The target is a DUF2190 family protein from Negativibacillus.

Target sequence: MAVYIQKGDRIDYKNDTEAVIKSGDVVVMGTNRIAVADCQIEVGAVGALALTGVWEFPADTSAAIEFGAIAYWDDSSKTMKAAKSASEIPAGICVKKKESSGATVQVRLQDCLAAAAQPASLQE

Starting nanobody, numbered sequentially along the chain: QVQLVESGGGLVRTGGSLRLSCAASGSSSHNLYSKWYRQAPGLQREWIATIDSHGHVGYASSVEGRFTGSRENEETVYLYLNNLEPEDTAVYYCEVIDFRERRAYWGQGTQVTVSS

Predicted structure:
């Protein structure tokens, strides 16, 4: 049996890390998605993470990301990439083509679960 | 328009240390991301560290534990290179992304040479 709690565009998140989470920070949720902090979340405090919406992220300036393609978040380099080569996380769908030299990319956050665990199809 | 100046490269012996700096001027001080790359002769350019606008730092595994990035202010970041080895010899580049302008800027590079 299931009980409705909320719409789910945002979730409550307790900051159990050692650092303040600032508004706009990317928060990684396992290996399958990212969220974006809506506001500053102090250490030990609860704040909101956005799970939906179109957000603009820094992007890899060596490759294009096509309209409708999956954008992958590399949490180590703090950039969106066109393909998963290792531990990059599928963040969502690119909603406006990013030219190869483009510095940022607009991504609609969503689950891209079917593609996340199949690196052989990525050929990087 | 942003102007980038890298500095702090030079010749150092194995085990030595250097401090690289990347100073960006002429831009909005908001939403800047700073990244460090290096390129050794005959090799592909390698990302080594990112210092985001909030001061968060990420490192490539090849340099983690030896290199430390920090942000001094909205215009200037440092990369501390410790325990240098001959394999660290490369030209080190700074890239800055200005989110307000949606543009990336690159410096000219600073040479680091590690003698054995």
């Amino acid at each position: 049996m299931a009980v409705y709690i909320q719409k789910g565009d945002r979730i409550d998140y307790k900051n159990d890390t050692e650092a303040v989470i600032k508004s706009g920070d990317v928060v990684v949720m396992g290996t399958n998605r990212i969220a974006v902090a809506d506001c500053q979340i102090e250490v030990g405090a609860v704040g909101a993470l956005a799970l939906t919406g179109v957000w603009e992220f820094p992007a890899d300036t060596s490759a294009a990301i096509e309209f409708g393609a999956i954008a992958y978040w590399d949490d180590s380099s703090k950039t969106m990439k066109a393909a998963k080569s290792a531990s990059e996380i599928p963040a969502g769908i690119c909603v406006k083509k990013k030219e190869s030299s483009g510095a940022t990319v607009q991504v609609r956050l969503q689950d891209c679960l079917a593609a996340a665990a199949q690196p052989a199809s990525l050929q990087e | 328009q942003v102007q980038l100046v890298e500095s702090g490269g030079g010749l150092v012996r194995t085990g030595g240390s250097l401090r690289l700096s990347c100073a960006a001027s002429g831009s909005s001080s908001h939403n800047l991301y700073s990244k460090w790359y290096r390129q050794a002769p005959g090799l592909q350019r390698e990302w080594i560290a990112t210092i985001d606008s909030h001061g968060h730092v990420g490192y490539a595994s090849s340099v983690e534990g030896r290199f430390t990035g920090s942000r001094e202010n909205e215009e200037t970041v440092y990369l501390y290179l410790n325990n240098l080895e001959p394999e660290d010899t490369a030209v080190y580049y700074c890239e800055v992304i200005d989110f307000r302008e949606r543009r990336a800027y690159w410096g000219q590079g600073t040479q680091v040479t590690v003698s054995s």

All structures and binding outcomes described here come from computed models of the complex, not from measurements.

The first mutant carries Ala104Gly in CDR3, where the binder's alanine only grazes target Thr61 and Ala103. What follows for predicted binding is a severe impairment relative to the parent, the best design so far. The mutant has no reliable placement on the target. Such light contacts hardly explain the loss, though glycine may make the end of CDR3 too flexible.

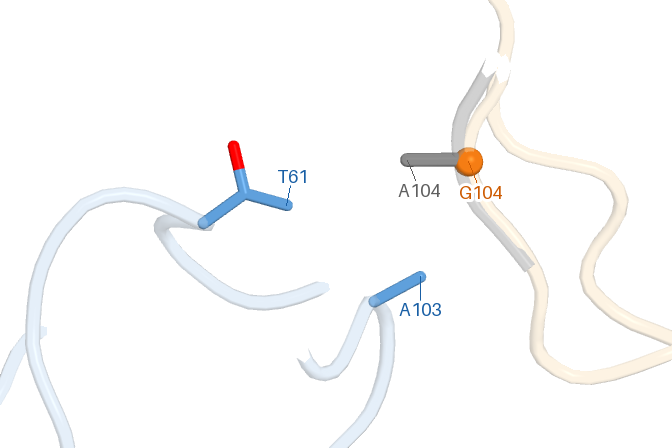
Ala104Gly beside target Thr61 and Ala103, with the old side chain in gray, the new one in orange and target residues in blue. Each close-up shows one of several predicted models, with close polar atoms joined by dashes; the description keeps to bonds found in a majority of the models.

His54Glu replaces a CDR2 histidine that rests against target Lys22 and hydrogen-bonds to target Asp25. In terms of predicted binding, this mutant is greatly impaired. Its position on the target is uncertain. A glutamate might be drawn to the lysine, but it also brings a negative charge toward the aspartate and removes a hydrogen-bond donor, which probably matters more.

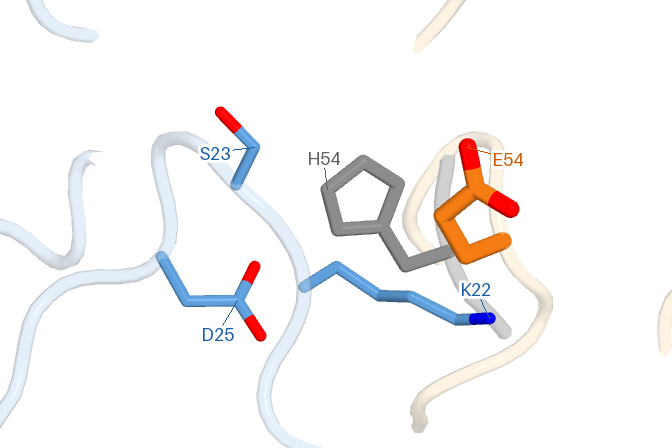
His54Glu with target Lys22, Ser23 and Asp25.

In CDR3, binder Arg102 lies against target Glu56 and forms a salt bridge with it. With Arg102Ile in place, the binder is predicted to fall far short of the parent. No convincing complex emerges. Isoleucine is short and uncharged, so the loss of the charge pair is the likely cause.

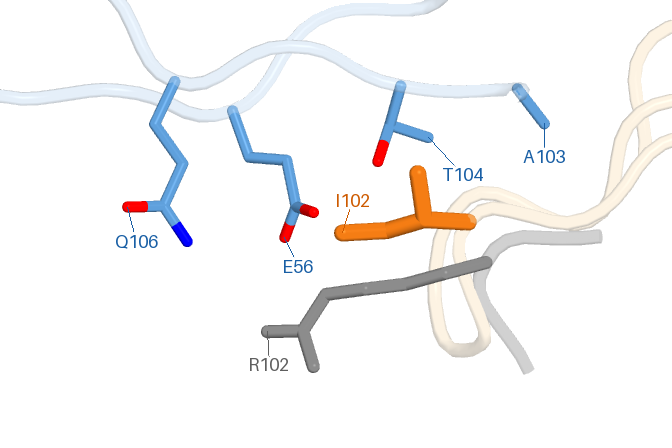
Arg102Ile, laid onto the parent's pose, with target Glu56, Ala103, Thr104 and Gln106.

Phe99Leu shrinks a CDR3 side chain that packs against target Phe57, Pro58 and Thr104. Versus the parent, this mutant is predicted to be about as good a binder. Leucine keeps only the contact with target Pro58, which suggests that an aromatic ring is dispensable here. The substitution is not carried forward.

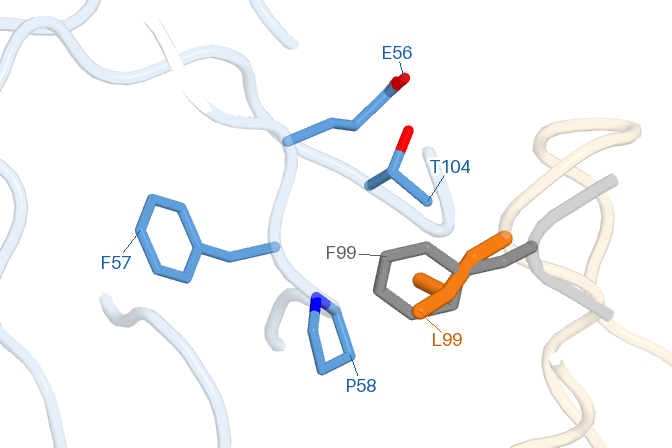
Phe99Leu with target Glu56, Phe57, Pro58 and Thr104.

Binder Tyr33, in CDR1, sits against target Pro58 and Lys78. Owing to Tyr33Trp, the modelled complex weakens sharply. The binder no longer has a dependable pose. Although the side chain stays aromatic, the broader double ring may not fit the space beside these two target residues.

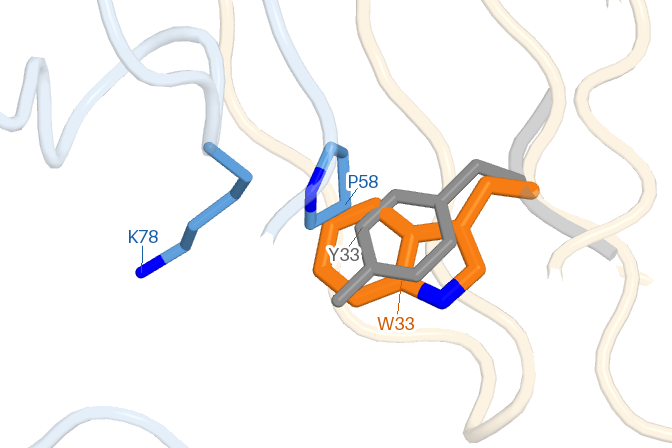
Tyr33Trp next to target Pro58 and Lys78.

His30Tyr/His56Asn/Ile97Leu/Arg102Tyr alters all three CDRs. In the parent, His30 has no steady contact, His56 touches and hydrogen-bonds to target Asp25, Ile97 leans on target Ala103, and Arg102 pairs with target Glu56. Together, the substitutions make the predicted interaction much weaker. New contacts cannot be assigned with confidence. Losing the salt bridge plausibly contributes, as with Arg102Ile, but no single substitution can be blamed.

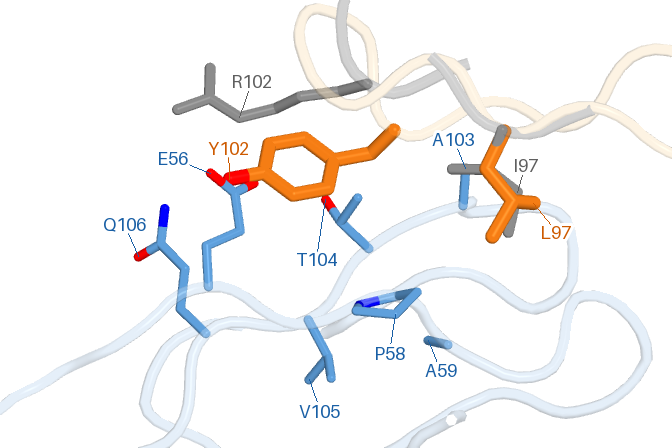
Arg102Tyr and Ile97Leu, laid onto the parent's pose, with target residues including Glu56, Pro58 and Ala103.

The binder is next changed by Phe99Met, removing the ring that meets target Phe57, Pro58 and Thr104. The predicted result is enhanced binding. Methionine keeps those partners and also reaches target Glu56, while binder Arg102 gains a contact with target Thr104. A slender, flexible hydrophobic chain probably follows this surface better than a rigid ring or a branched leucine. This mutant becomes the parent.

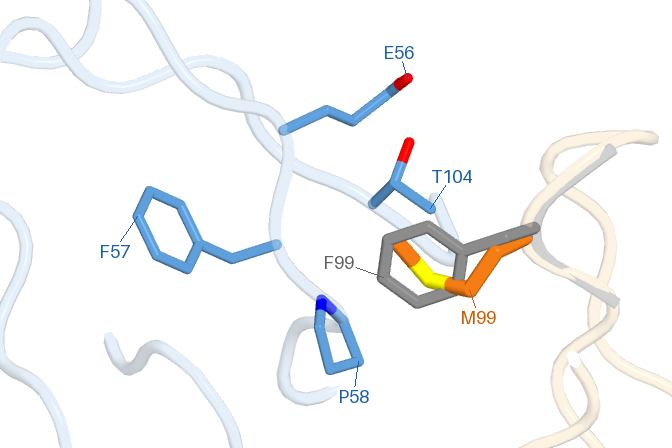
Phe99Met among target Glu56, Phe57, Pro58 and Thr104.

His54Asn/Met99Phe/Arg102Tyr/Ala104Ser combines one CDR2 substitution with three in CDR3. It replaces the histidine at target Lys22 and Asp25, the methionine on the patch around target Phe57, the arginine paired with target Glu56, and the alanine near target Thr61. As far as computed binding goes, the mutant is badly impaired. It yields no trustworthy pose. Giving up both the methionine and the salt bridge could account for this, leaving the effects of the other two substitutions unknown.

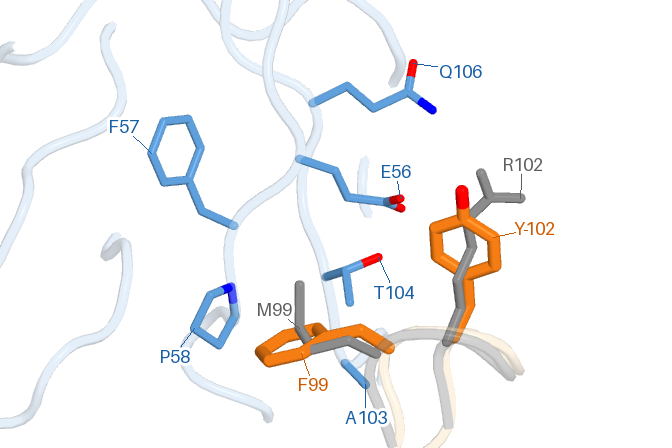
Met99Phe and Arg102Tyr, laid onto the parent's pose, with target residues including Glu56, Phe57, Pro58 and Thr104.

Tyr33Ser/Tyr59His/Glu95Phe/Arg102Thr again spans the CDRs. Binder Tyr33 contacts target Pro58 and Lys78, Tyr59 brushes target Ser76, Glu95 hydrogen-bonds to target Thr61, and Arg102 meets target Glu56 and Thr104. With these substitutions in place, the modelled binder appears to underperform the parent by a wide margin. Where it would sit is unclear. The side chains behind a hydrogen bond and a salt bridge disappear together, so the damage may have several sources.

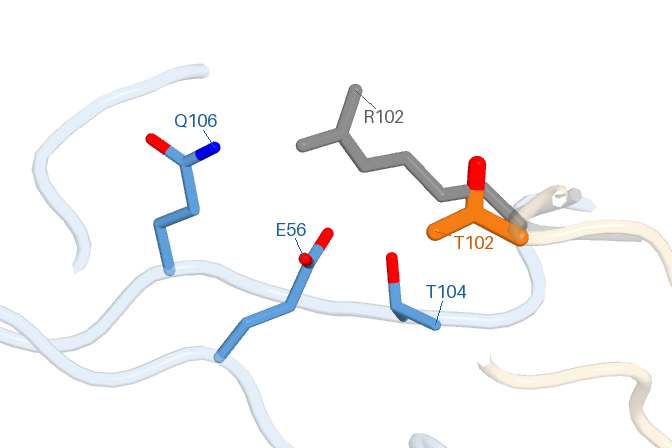
Arg102Thr, laid onto the parent's pose, with target Glu56, Thr104 and Gln106.

Tyr59His/Glu95Arg/Arg103Tyr/Ala104His removes the glutamate that hydrogen-bonds to target Thr61, along with three binder residues that lightly touch the target around Ser76, Thr61 and Ala103. Against the parent, this mutant is expected to be much the weaker binder. No well-defined complex is found. Reversing the charge at binder position 95 or adding bulk at 104 could disturb the fit near target Thr61, but these effects cannot be separated.

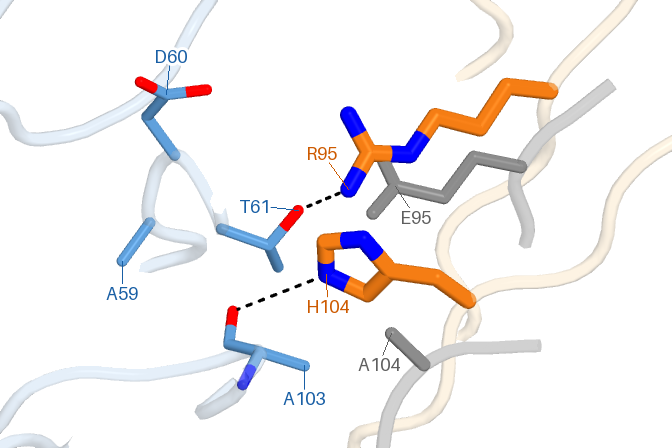
Ala104His and Glu95Arg with target Ala59, Asp60, Thr61 and Ala103.

Binder Gly58, in CDR2, makes only glancing contact with target Ser76. With Gly58Leu, the predicted complex weakens greatly. The mutant cannot be placed reliably. Glycine may let the neighboring target loop approach closely, in which case a leucine would get in the way.

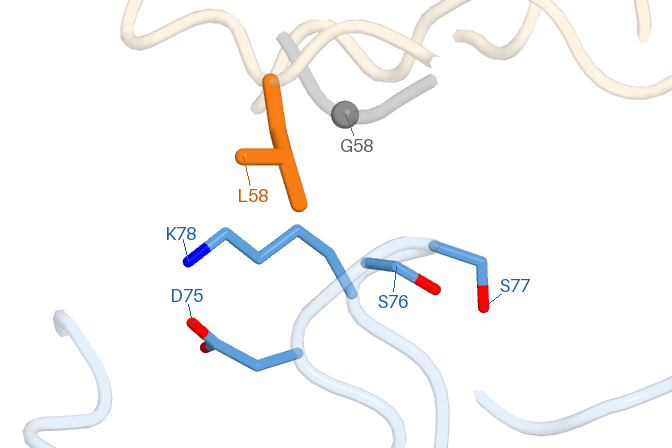
Gly58Leu beside target Asp75, Ser76, Ser77 and Lys78.

Lys35Ile replaces a CDR1 lysine that lies against target Thr79. Relative to the parent, it makes the computed interaction weaker. Isoleucine scarcely reaches the threonine. The length of lysine seems useful here, and a more hydrophobic side chain does not make up for it.

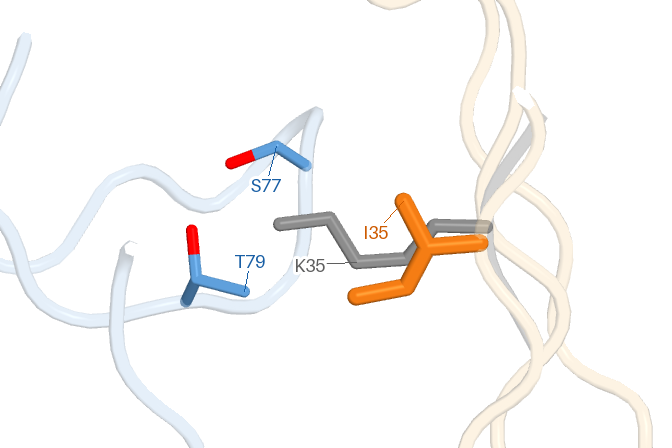
Lys35Ile with target Ser77 and Thr79.

The binder is now changed by His54Asn/Arg100Gly/Arg102Lys/Arg103Ala. In the parent, His54 engages target Lys22 and Asp25, Arg100 has no consistent partner, Arg102 bridges to target Glu56 and touches target Thr104, and Arg103 skims target Ala103. What follows is an enhancement of predicted binding. Asn54 keeps the histidine's contacts and adds a backbone hydrogen bond with target Lys22. Lys102 preserves the salt bridge, though not the threonine contact, while binder positions 100 and 103 remain marginal.

The added hydrogen bond may help, as may trimming two arginines from CDR3, but the gain belongs to the set. Unlike the earlier replacements at position 102, lysine retains the positive charge. All four substitutions join Met99 in the new parent.

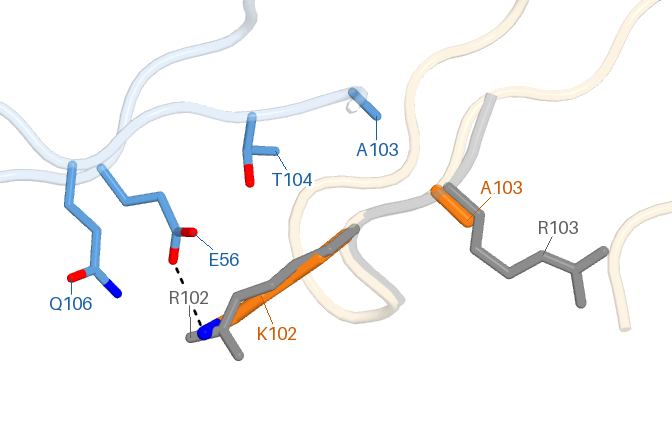
Arg102Lys and Arg103Ala with target Glu56, Ala103, Thr104 and Gln106.

Tyr33Asn puts a small polar residue in place of the CDR1 ring that contacts target Pro58 and Lys78. Predicted binding is essentially unchanged. Asparagine still touches the proline but loses the lysine. Taken with Tyr33Trp, this suggests that the site accepts a smaller residue more readily than a larger one. The parent keeps its tyrosine.

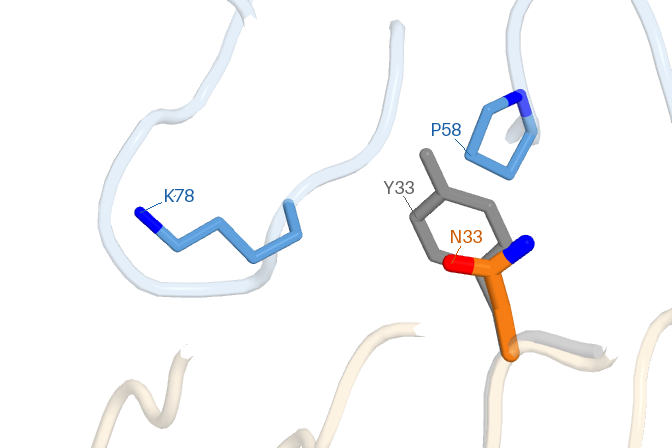
Tyr33Asn next to target Pro58 and Lys78.

In this parent, Gly58 is just within reach of target Ser76 and Lys78. With Gly58Tyr in place, the binder is predicted to perform far below the parent. The tyrosine settles against target Lys78, binder Lys35 trades its packing against target Thr79 for a hydrogen bond, and binder Ala104 presses on target Ala103. However, binder Asn54 and His56 both lose their hydrogen bonds to target Asp25. Bulk at position 58 probably displaces CDR2, which would also fit Gly58Leu, and the added contacts do not repay the loss.

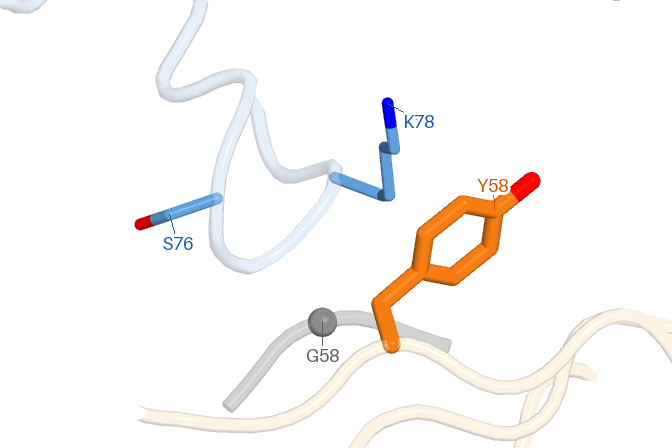
Gly58Tyr beside target Ser76 and Lys78.

Binder Ile97, in CDR3, nestles against target Pro58 and Ala103. As a result of Ile97Asp, the modelled complex becomes much weaker. No credible binding arrangement remains. Aspartate would have to shed water to sit against these nonpolar residues, probably with no opposite charge to compensate.

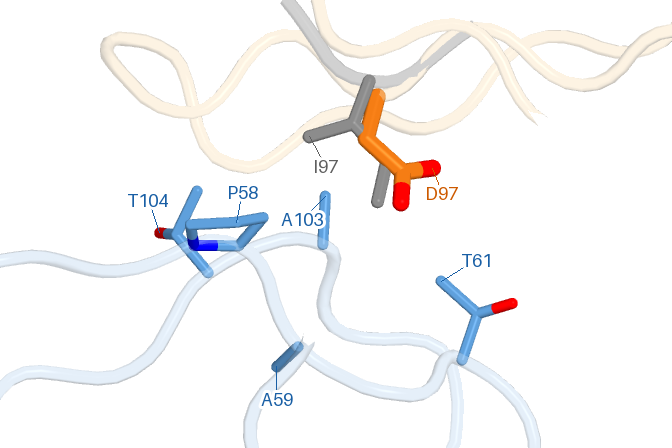
Ile97Asp, laid onto the parent's pose, with target residues including Pro58, Thr61 and Ala103.

Asn54Glu replaces the CDR2 residue that hydrogen-bonds to target Lys22 and Asp25. Compared with the parent, it makes the predicted interaction weaker. Glutamate still touches the lysine but makes neither hydrogen bond. Binder His56 also loses its bond to target Asp25, binder Asp52 is no longer close to that aspartate, and Met99 loses contact with target Glu56. As with His54Glu, repulsion between acidic side chains is the likely explanation.

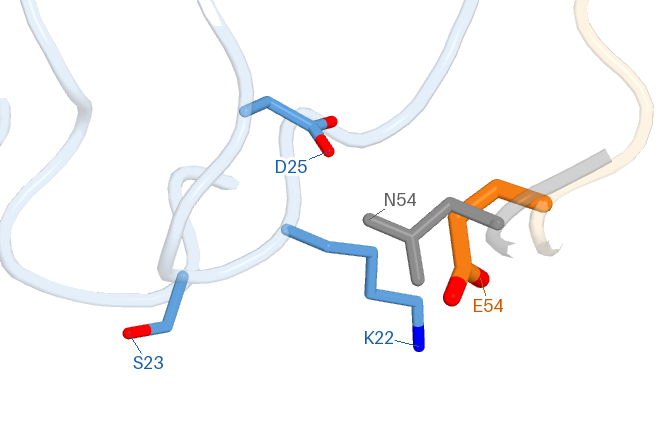
Asn54Glu with target Lys22, Ser23 and Asp25.

Met99Trp changes the binder where methionine lies across target Glu56, Phe57, Pro58 and Thr104. The predicted consequence is a large impairment of binding. Tryptophan touches the same residues, so the contacts alone do not explain the result. Its large, rigid ring may fit only with strain.

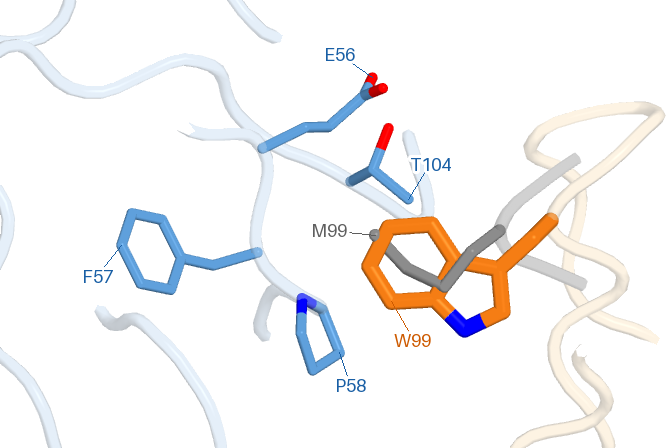
Met99Trp among target Glu56, Phe57, Pro58 and Thr104.

The best design overall carries His54Asn/Phe99Met/Arg100Gly/Arg102Lys/Arg103Ala. Its interface is modelled with confidence, and it is predicted to bind far better than the starting nanobody.

Final sequence: QVQLVESGGGLVRTGGSLRLSCAASGSSSHNLYSKWYRQAPGLQREWIATIDSNGHVGYASSVEGRFTGSRENEETVYLYLNNLEPEDTAVYYCEVIDMGEKAAYWGQGTQVTVSS

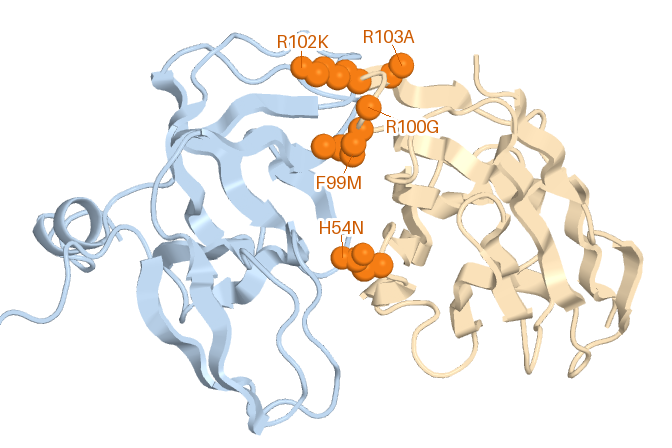
The whole final complex, with the target in pale blue, the binder in pale orange and the side chains that differ from the start as orange spheres.

Against this target, the predictions favor a CDR3 that combines nonpolar packing with a charge pair. That means a flexible methionine at binder position 99 over target Glu56, Phe57, Pro58 and Thr104, a hydrophobic residue such as isoleucine at 97, and lysine or arginine at 102 to meet target Glu56. In CDR2, they favor hydrogen-bond donors facing target Asp25, with asparagine or histidine at binder position 54 and histidine at 56, and they favor glycine at 58.

In CDR1, lysine at 35 is preferred to isoleucine for reaching target Thr79, and either tyrosine or asparagine at 33 serves against target Pro58. The best design also retains binder Trp47 and Thr50 against target Ser77 and its neighbors, and binder Glu95 against target Thr61, although none of these is tested alone.

The predictions disfavor acidic residues at binder positions 54 and 97, tryptophan at 33 or 99, bulk at 58, glycine at 104, and loss of the positive charge at 102. They also call for care with small residues such as binder Gly58 and Ala104, which hardly contact the target yet can be costly to replace.